# Side-chain changes in a minibinder against an archaeal lipoate–protein ligase

The site on this archaeal lipoate–protein ligase poses a mixed chemical problem: aromatic side chains lie among charged residues and accessible strand backbone. A binder has to cover the rings while accommodating polar groups that would otherwise bond with water. The starting design is an 80-residue minibinder that meets the site with three helices. All structures and binding effects here are computed predictions rather than experimental measurements.

Target sequence: MLGKSVYKVPDGKLLKISLEFQGEKIISVKITGDFFLYPEEGIEAIEKSLSGKKLDRKLIAGEVSRAVQKNSIELFGISAEGIAEGVLLAGGAAK

Starting binder sequence: SSSMILTDFKANVAEMIRLNAKKNAADGDEGKAAVKREATRPRKRMMELMAIARADPGMKDVAAELQTLLNELKEYISQN

The predicted pose of the binder on its target:
């Protein structure tokens, strides 16, 4: 299934998610939007960390937080919780 | 020196604030992407200065102050 969301994170920036999933399993995620991060390749590490994971808010936020810590990523305008919400919204909007 | 590191860091914080405003004003996704690429240099410099301060035990207080400034910048960008 393919789903997309455009989500203004509370106390944050616009977040655009493209989600491919089957049942409750994430296959792939693309994360873009009106935010900064450093290093720039860190977004790919975050996206890859979500593949194979369950479409669950706490699990997704945890995976993002771990990827951010492991890769020394600095986020400006988004958060692990905001990404998790954006992914769930994309799952809910899937056709 | 500690004073030079802090001054340099603050200059890059100010540049990030300017670039955030430029990004908000930019027209379309490509315009915003161009500003985000321009912001690579001040972000990189801030992280380099943080690493220098953290590597030197004599700069423990400076490193803590840089972290405070970084956290404040992240909050500012989130709200603006």

## 1. Binder positions 20 and 74

The first candidate changes asparagine 20 to glutamate in helix 1 and lysine 74 to arginine in helix 3. Asn20 rests against target Phe36, while Lys74 lies on target Phe76 and forms a salt bridge with target Glu74.

The binder bearing both mutations is predicted to underperform the start, which remains the working design. Its placement on the target is too uncertain for contacts to explain the loss.

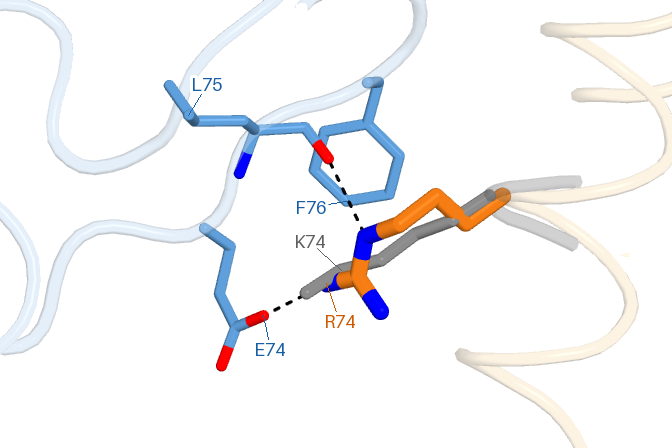
Lysine 74 to arginine is shown with the old side chain in gray, the new one in orange, and target Glu74, Leu75 and Phe76 in blue. The close-ups each come from a single predicted structure, whose polar contacts are dashed; a bond that most other predictions lack is treated as absent in the text.

## 2. Binder positions 23, 24 and 78

This candidate changes lysine 23 to leucine and asparagine 24 to aspartate in helix 1, and serine 78 to asparagine in helix 3. Lys23 touches target Phe36 and pairs with target Asp34, but sits near the like charge of target Lys13. Asn24 hydrogen-bonds to that lysine, and Ser78 shares a backbone hydrogen bond with target Gly12.

The prediction is greatly enhanced binding, and all three mutations enter the working design. Leu23 lies across target Asp34, Phe35 and Phe36, Asp24 forms a salt bridge with target Lys13, and Asn78 adds a bond to the backbone of target Gly77. Replacing repulsion with attraction at target Lys13 plausibly helps, although no mutation is tested alone.

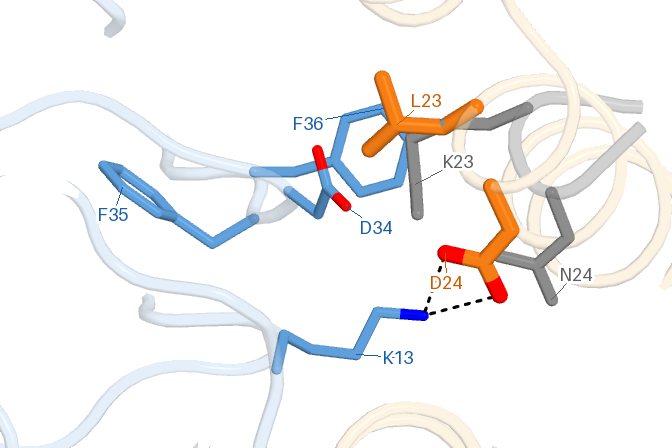
Lysine 23 to leucine and asparagine 24 to aspartate appear with target Lys13, Asp34, Phe35 and Phe36.

## 3. Binder positions 8 and 23

Helix 1 is modified through aspartate 8 to glutamate and leucine 23 to tyrosine. Asp8 has no lasting target contact, whereas Leu23 covers target Asp34, Phe35 and Phe36.

Predicted affinity falls sharply, and the working design stays. Glu8 remains off the interface, and Tyr23 hydrogen-bonds to target Asp34 but leaves target Phe35. Binder Asp29 loses its salt bridge to target Lys16, and binder Lys32 leaves target Asp34, suggesting that the larger ring disturbs its neighbors.

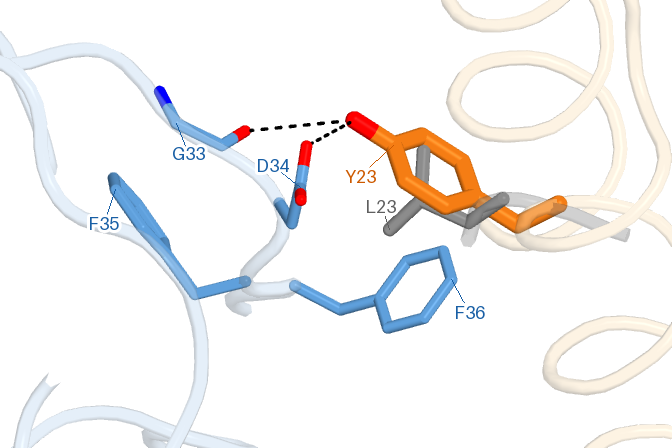
Leucine 23 to tyrosine is shown beside target Gly33, Asp34, Phe35 and Phe36.

## 4. Binder positions 24, 44 and 78

The mutations are aspartate 24 to proline, lysine 44 to glutamine and asparagine 78 to tyrosine, one in each helix. Asp24 pairs with target Lys13, Lys44 leans on target Tyr38, and Asn78 bonds to the target backbone at Gly12 and Gly77.

With these changes, the binder is expected to hold the target less firmly, so none is kept. Tyr78 reaches target Val9, Gly77 and Ile78, but the backbone bonds and salt bridge disappear, and Gln44 only grazes target Tyr38. Those losses probably outweigh the new packing, and proline may also distort helix 1.

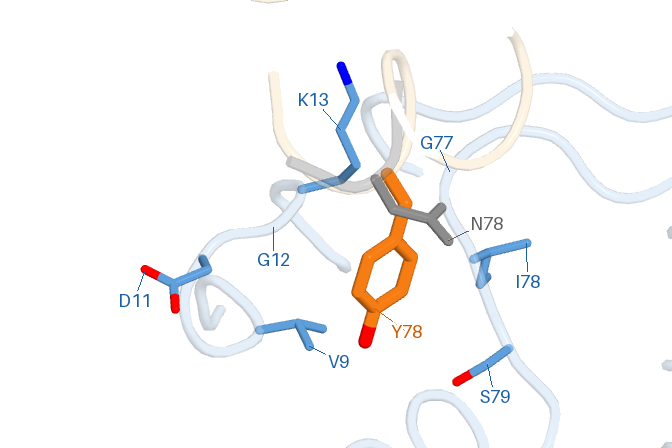
Asparagine 78 to tyrosine appears with target Val9, Gly12, Gly77 and Ile78.

## 5. Binder positions 78 and 80

This candidate changes asparagine 78 to serine and, at the chain's end, asparagine 80 to histidine. Asn78 bonds to target Gly12 and Gly77, and the Asn80 backbone bonds to target Lys13.

The modelled complex appears about as stable as that of the working design, which is retained. Ser78 keeps the bond to target Gly12, while His80 only brushes target Lys13. The lost bonds therefore seem to matter little.

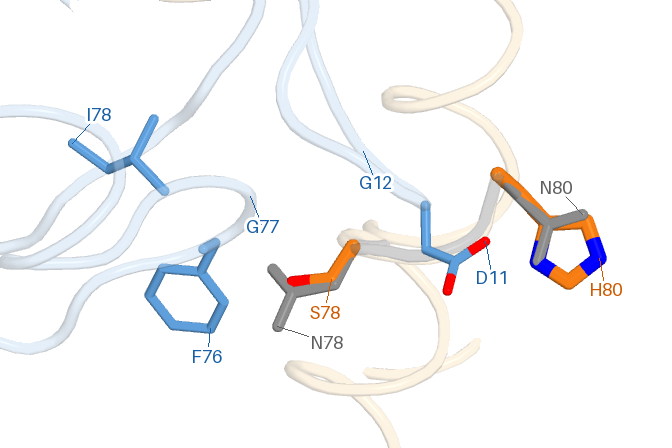
Asparagine 78 to serine and asparagine 80 to histidine are shown near target Asp11, Gly12 and Gly77.

## 6. Binder positions 23 and 80

Here leucine 23 to tyrosine accompanies asparagine 80 to histidine. Leu23 sits against target Asp34, Phe35 and Phe36, and Asn80 bonds through its backbone to target Lys13.

Applied to the working design, the pair is computed to disfavor binding and is dropped. His80 keeps the backbone bond, and Tyr23 hydrogen-bonds to target Gly33 and Asp34. Binder Asp29 and Lys32 lose the same contacts as in candidate 3, again suggesting a cost to fitting tyrosine into these surroundings.

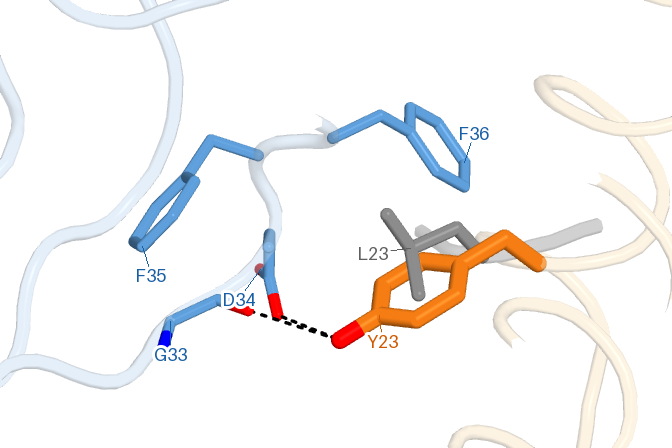
Leucine 23 to tyrosine appears against target Gly33, Asp34, Phe35 and Phe36.

## 7. Binder positions 43 and 78

The mutations are arginine 43 to methionine in helix 2 and asparagine 78 to serine. Arg43 lies among target Phe36, Tyr38 and Phe76, bonds to the backbone of target Leu37 and pairs with target Glu40. Asn78 bonds to target Gly12 and Gly77.

The binder bearing both is predicted to outperform the working design and replaces it. Met43 gives up the polar contacts but fits against the same rings and target Leu37, while Ser78 retains the bond to target Gly12. A flexible nonpolar chain may suit this aromatic cluster better than a partly buried charge. Ser78 was part of the neutral candidate 5, which points toward Met43 without isolating it.

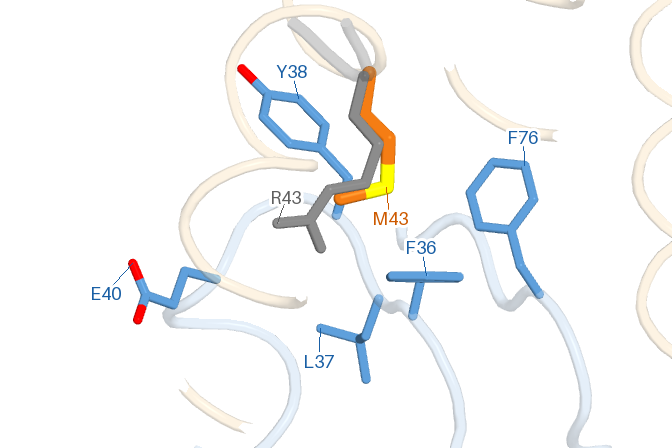
Arginine 43 to methionine is shown among target Phe36, Leu37, Tyr38, Glu40 and Phe76.

## 8. Binder positions 35 and 77

This candidate changes valine 35 to leucine in helix 2 and isoleucine 77 to methionine in helix 3. Val35 scarcely reaches target Phe36, and Ile77 rests on target Phe76.

The prediction is reduced binding, and neither mutation is kept. Leu35 remains peripheral, Met77 touches both rings, and binder Met16 and Met46 gain contact with target Phe76. These added contacts do not explain the loss.

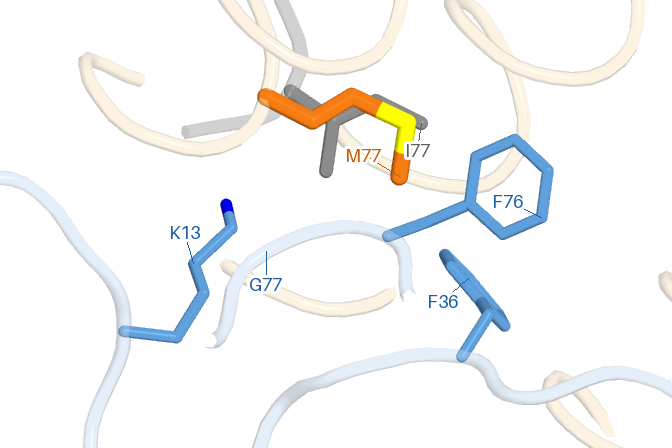
Isoleucine 77 to methionine appears with target Lys13, Phe36 and Phe76.

## 9. Binder positions 73 and 74

Helix 3 is modified through leucine 73 to tryptophan and lysine 74 to histidine. Both original residues contact target Phe76, and Lys74 also pairs with target Glu74.

Computed affinity falls, leaving the working design unchanged. Both new rings meet target Phe76, and His74 hydrogen-bonds to target Glu74 and the backbone of target Leu75. Histidine is mostly uncharged at neutral pH, so these bonds may not compensate for the lost salt bridge.

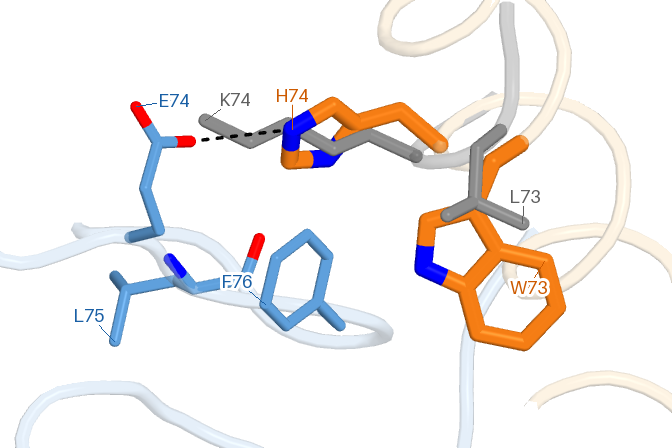
Leucine 73 to tryptophan and lysine 74 to histidine are shown beside target Glu74, Leu75 and Phe76.

## 10. Binder positions 16, 40 and 43

Methionine 16 to alanine in helix 1 joins threonine 40 to methionine and methionine 43 to asparagine in helix 2. Met16 touches target Phe36, Thr40 skims target Tyr38 and Glu40, and Met43 sits in the target's aromatic cluster.

With these mutations, the binder is expected to hold the target less firmly, and they are set aside. Met40 lies against target Glu40, but Ala16 loses contact and Asn43 retains only target Tyr38. Poorer nonpolar coverage of the rings is a likely cause.

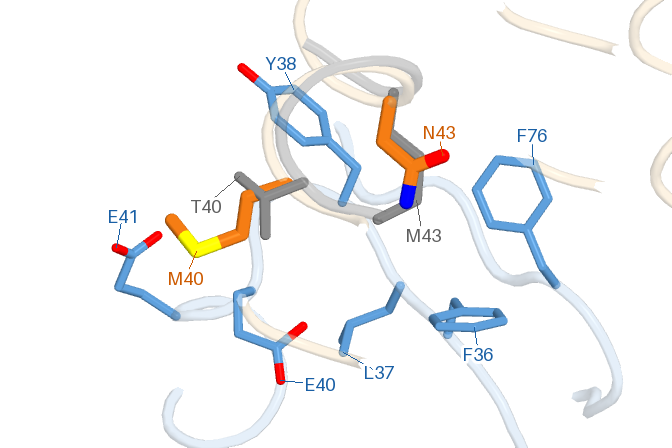
Threonine 40 to methionine and methionine 43 to asparagine appear with target Phe36, Tyr38, Glu40 and Phe76.

## 11. Binder positions 36 and 74

The mutations are lysine 36 to serine in helix 2 and lysine 74 to leucine. Lys36 lies along target Phe36 and bonds to the backbone of target Gly33, while Lys74 engages target Glu74 and Phe76.

Carrying both, the modelled complex appears less stable, so the working design stands. Ser36 hardly reaches the target, and Leu74 keeps only target Phe76. Lysine probably suits both sites because its hydrocarbon stem covers a ring while its amine reaches a polar partner.

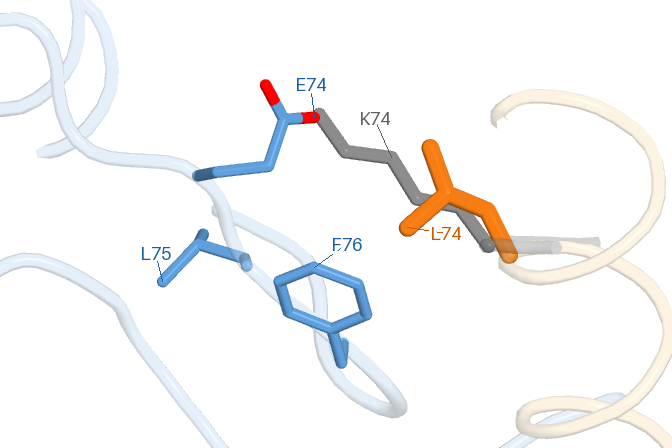
Lysine 74 to leucine is shown with target Glu74, Leu75 and Phe76.

## 12. Binder positions 23 and 29

This candidate combines leucine 23 to tyrosine with aspartate 29 to glutamate in helix 2. Leu23 now contacts target Asp34 and Phe36, and Asp29 forms a salt bridge with target Lys16.

Applied to the working design, the pair is predicted to favor binding and is carried forward. Tyr23 keeps the packing and hydrogen-bonds to target Asp34, which binder Lys32 releases. Glu29 has no lasting target contact. Binder Asn20 gains contact with target Phe36, and binder Lys36 bonds to the backbone of target Phe35.

Tyr23 makes the same bond in candidates 3 and 6, so that bond alone cannot explain the gain. Its value may depend on Glu29 or on the Met43 and Ser78 adopted since.

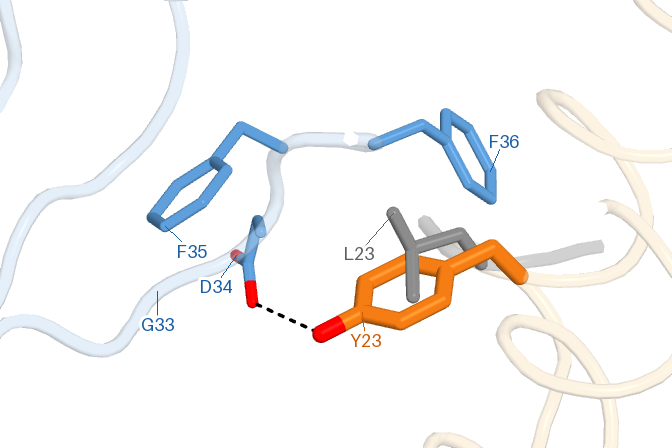
Leucine 23 to tyrosine is shown with target Gly33, Asp34, Phe35 and Phe36.

## 13. Binder positions 20, 23 and 24

Helix 1 receives asparagine 20 to histidine, tyrosine 23 to leucine and aspartate 24 to asparagine. Asn20 and Asp24 hold target Lys13 by a hydrogen bond and a salt bridge, respectively, and Tyr23 bonds to target Asp34.

The prediction is weaker binding, and the candidate is dropped. His20 merely rests against target Lys13, Asn24 offers it a neutral hydrogen bond, and Leu23 cannot bond to target Asp34. This weaker polar network may account for the loss, even though binder Glu29 and Lys32 gain salt bridges.

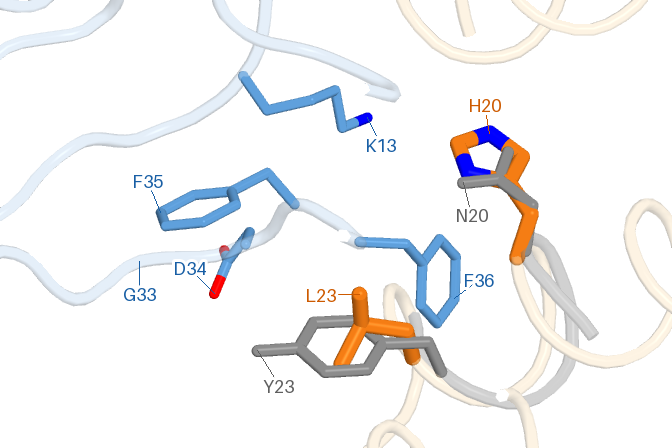
Asparagine 20 to histidine and tyrosine 23 to leucine appear with target Lys13, Asp34 and Phe36.

## 14. Binder positions 70 and 78

Helix 3 is modified through leucine 70 to aspartate and serine 78 to glutamine. Leu70 touches target Phe76, and Ser78 shares a backbone bond with target Gly12.

Predicted affinity falls, and neither mutation is retained. Asp70 leaves the ring and sits near the like charge of target Glu74, while Gln78 loses the backbone bond. Repulsion and lost contacts could both contribute.

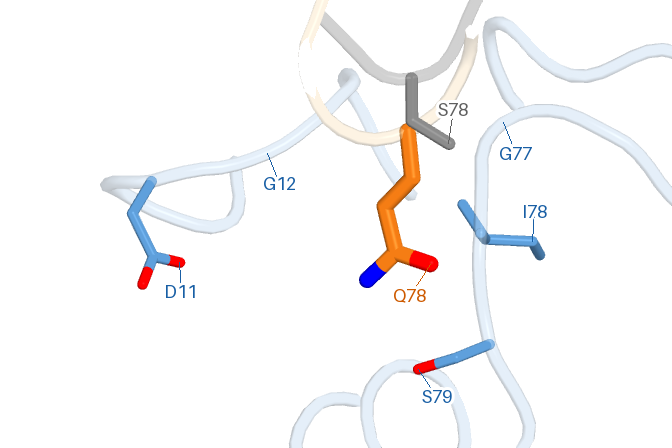
Serine 78 to glutamine is shown near target Gly12, Gly77, Ile78 and Ser79.

## 15. Binder positions 23, 35 and 77

The mutations are tyrosine 23 to aspartate, valine 35 to serine and isoleucine 77 to leucine. Tyr23 bonds to target Asp34, Val35 grazes target Phe36, and Ile77 now spans target Phe36 and Phe76.

With these changes, the binder is expected to hold the target far less firmly, and the working design stays. Asp23 places a negative charge beside target Asp34, Ser35 remains marginal, and Leu77 keeps only target Phe76. Charge repulsion plausibly compounds the reduced packing.

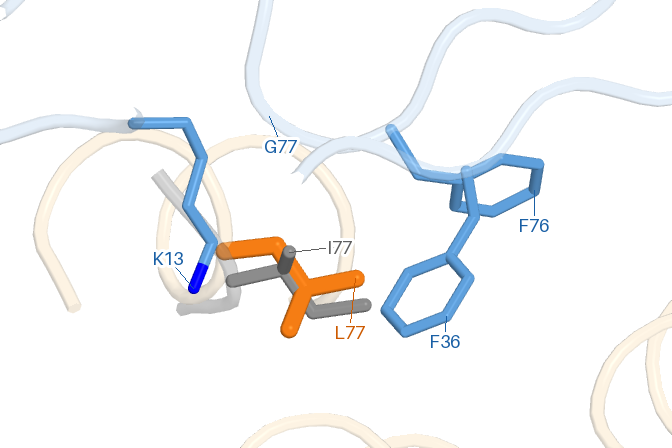
Isoleucine 77 to leucine appears beside target Lys13, Phe36 and Phe76.

## 16. Binder positions 73 and 74

This candidate changes leucine 73 to phenylalanine and lysine 74 to isoleucine. Both original residues lie against target Phe76, with Lys74 also bridging to target Glu74.

Carrying the pair, the modelled complex appears much less stable, and the mutations are rejected. Both new side chains touch target Phe76, but the salt bridge is gone. That probably contributes, although the contacts do not explain why the loss exceeds those of candidates 9 and 11.

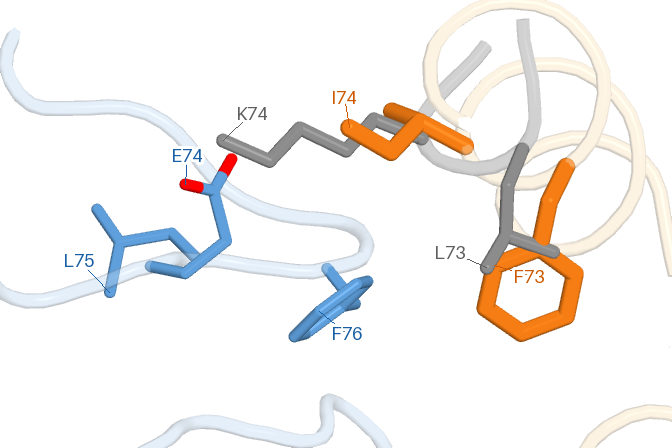
Leucine 73 to phenylalanine and lysine 74 to isoleucine are shown with target Glu74, Leu75 and Phe76.

## The resulting design and the preferences of the site

Candidate 12 is the best design overall, with a confidently modelled interface and far better predicted binding than the start. Its net mutations are lysine 23 to tyrosine, asparagine 24 to aspartate, aspartate 29 to glutamate and arginine 43 to methionine.

Final binder sequence: SSSMILTDFKANVAEMIRLNAKYDAADGEEGKAAVKREATRPMKRMMELMAIARADPGMKDVAAELQTLLNELKEYISQN

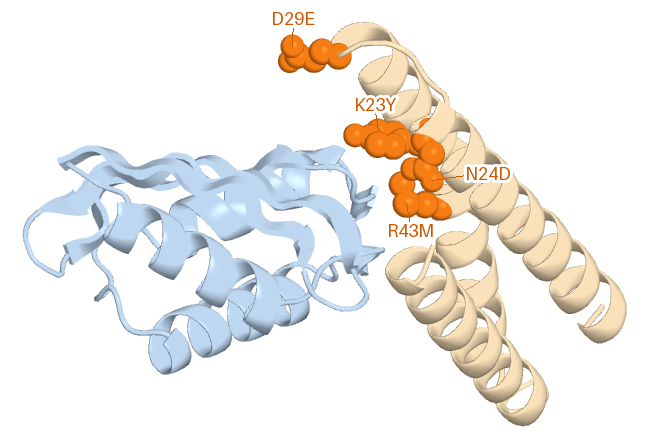
The final complex is shown with the target in pale blue, the binder in pale orange and the side chains that differ from the start as orange spheres.

The predictions favor nonpolar coverage of target Phe36, Tyr38 and Phe76, centered on binder Met43 and supported by Met16, Ala39, Met47, Leu70, Leu73 and Ile77. Around this core they favor matched polar partners: binder Asn20 and Asp24 for target Lys13, binder Lys74 for target Glu74, and bonds to the target backbone from binder Lys36 and Ser78. Binder position 23 suits an uncharged side chain that covers target Phe36, with tyrosine favored only in the design that also carries Glu29, Met43 and Ser78.

Because every candidate combines mutations, these individual preferences remain inferences. Within that limit, the predictions argue against placing like charges near target Lys13, Asp34 or Glu74 without a compensating salt bridge, putting short polar residues in the core, enlarging binder Leu73 to an aromatic ring, or replacing binder Lys74 or Ile77.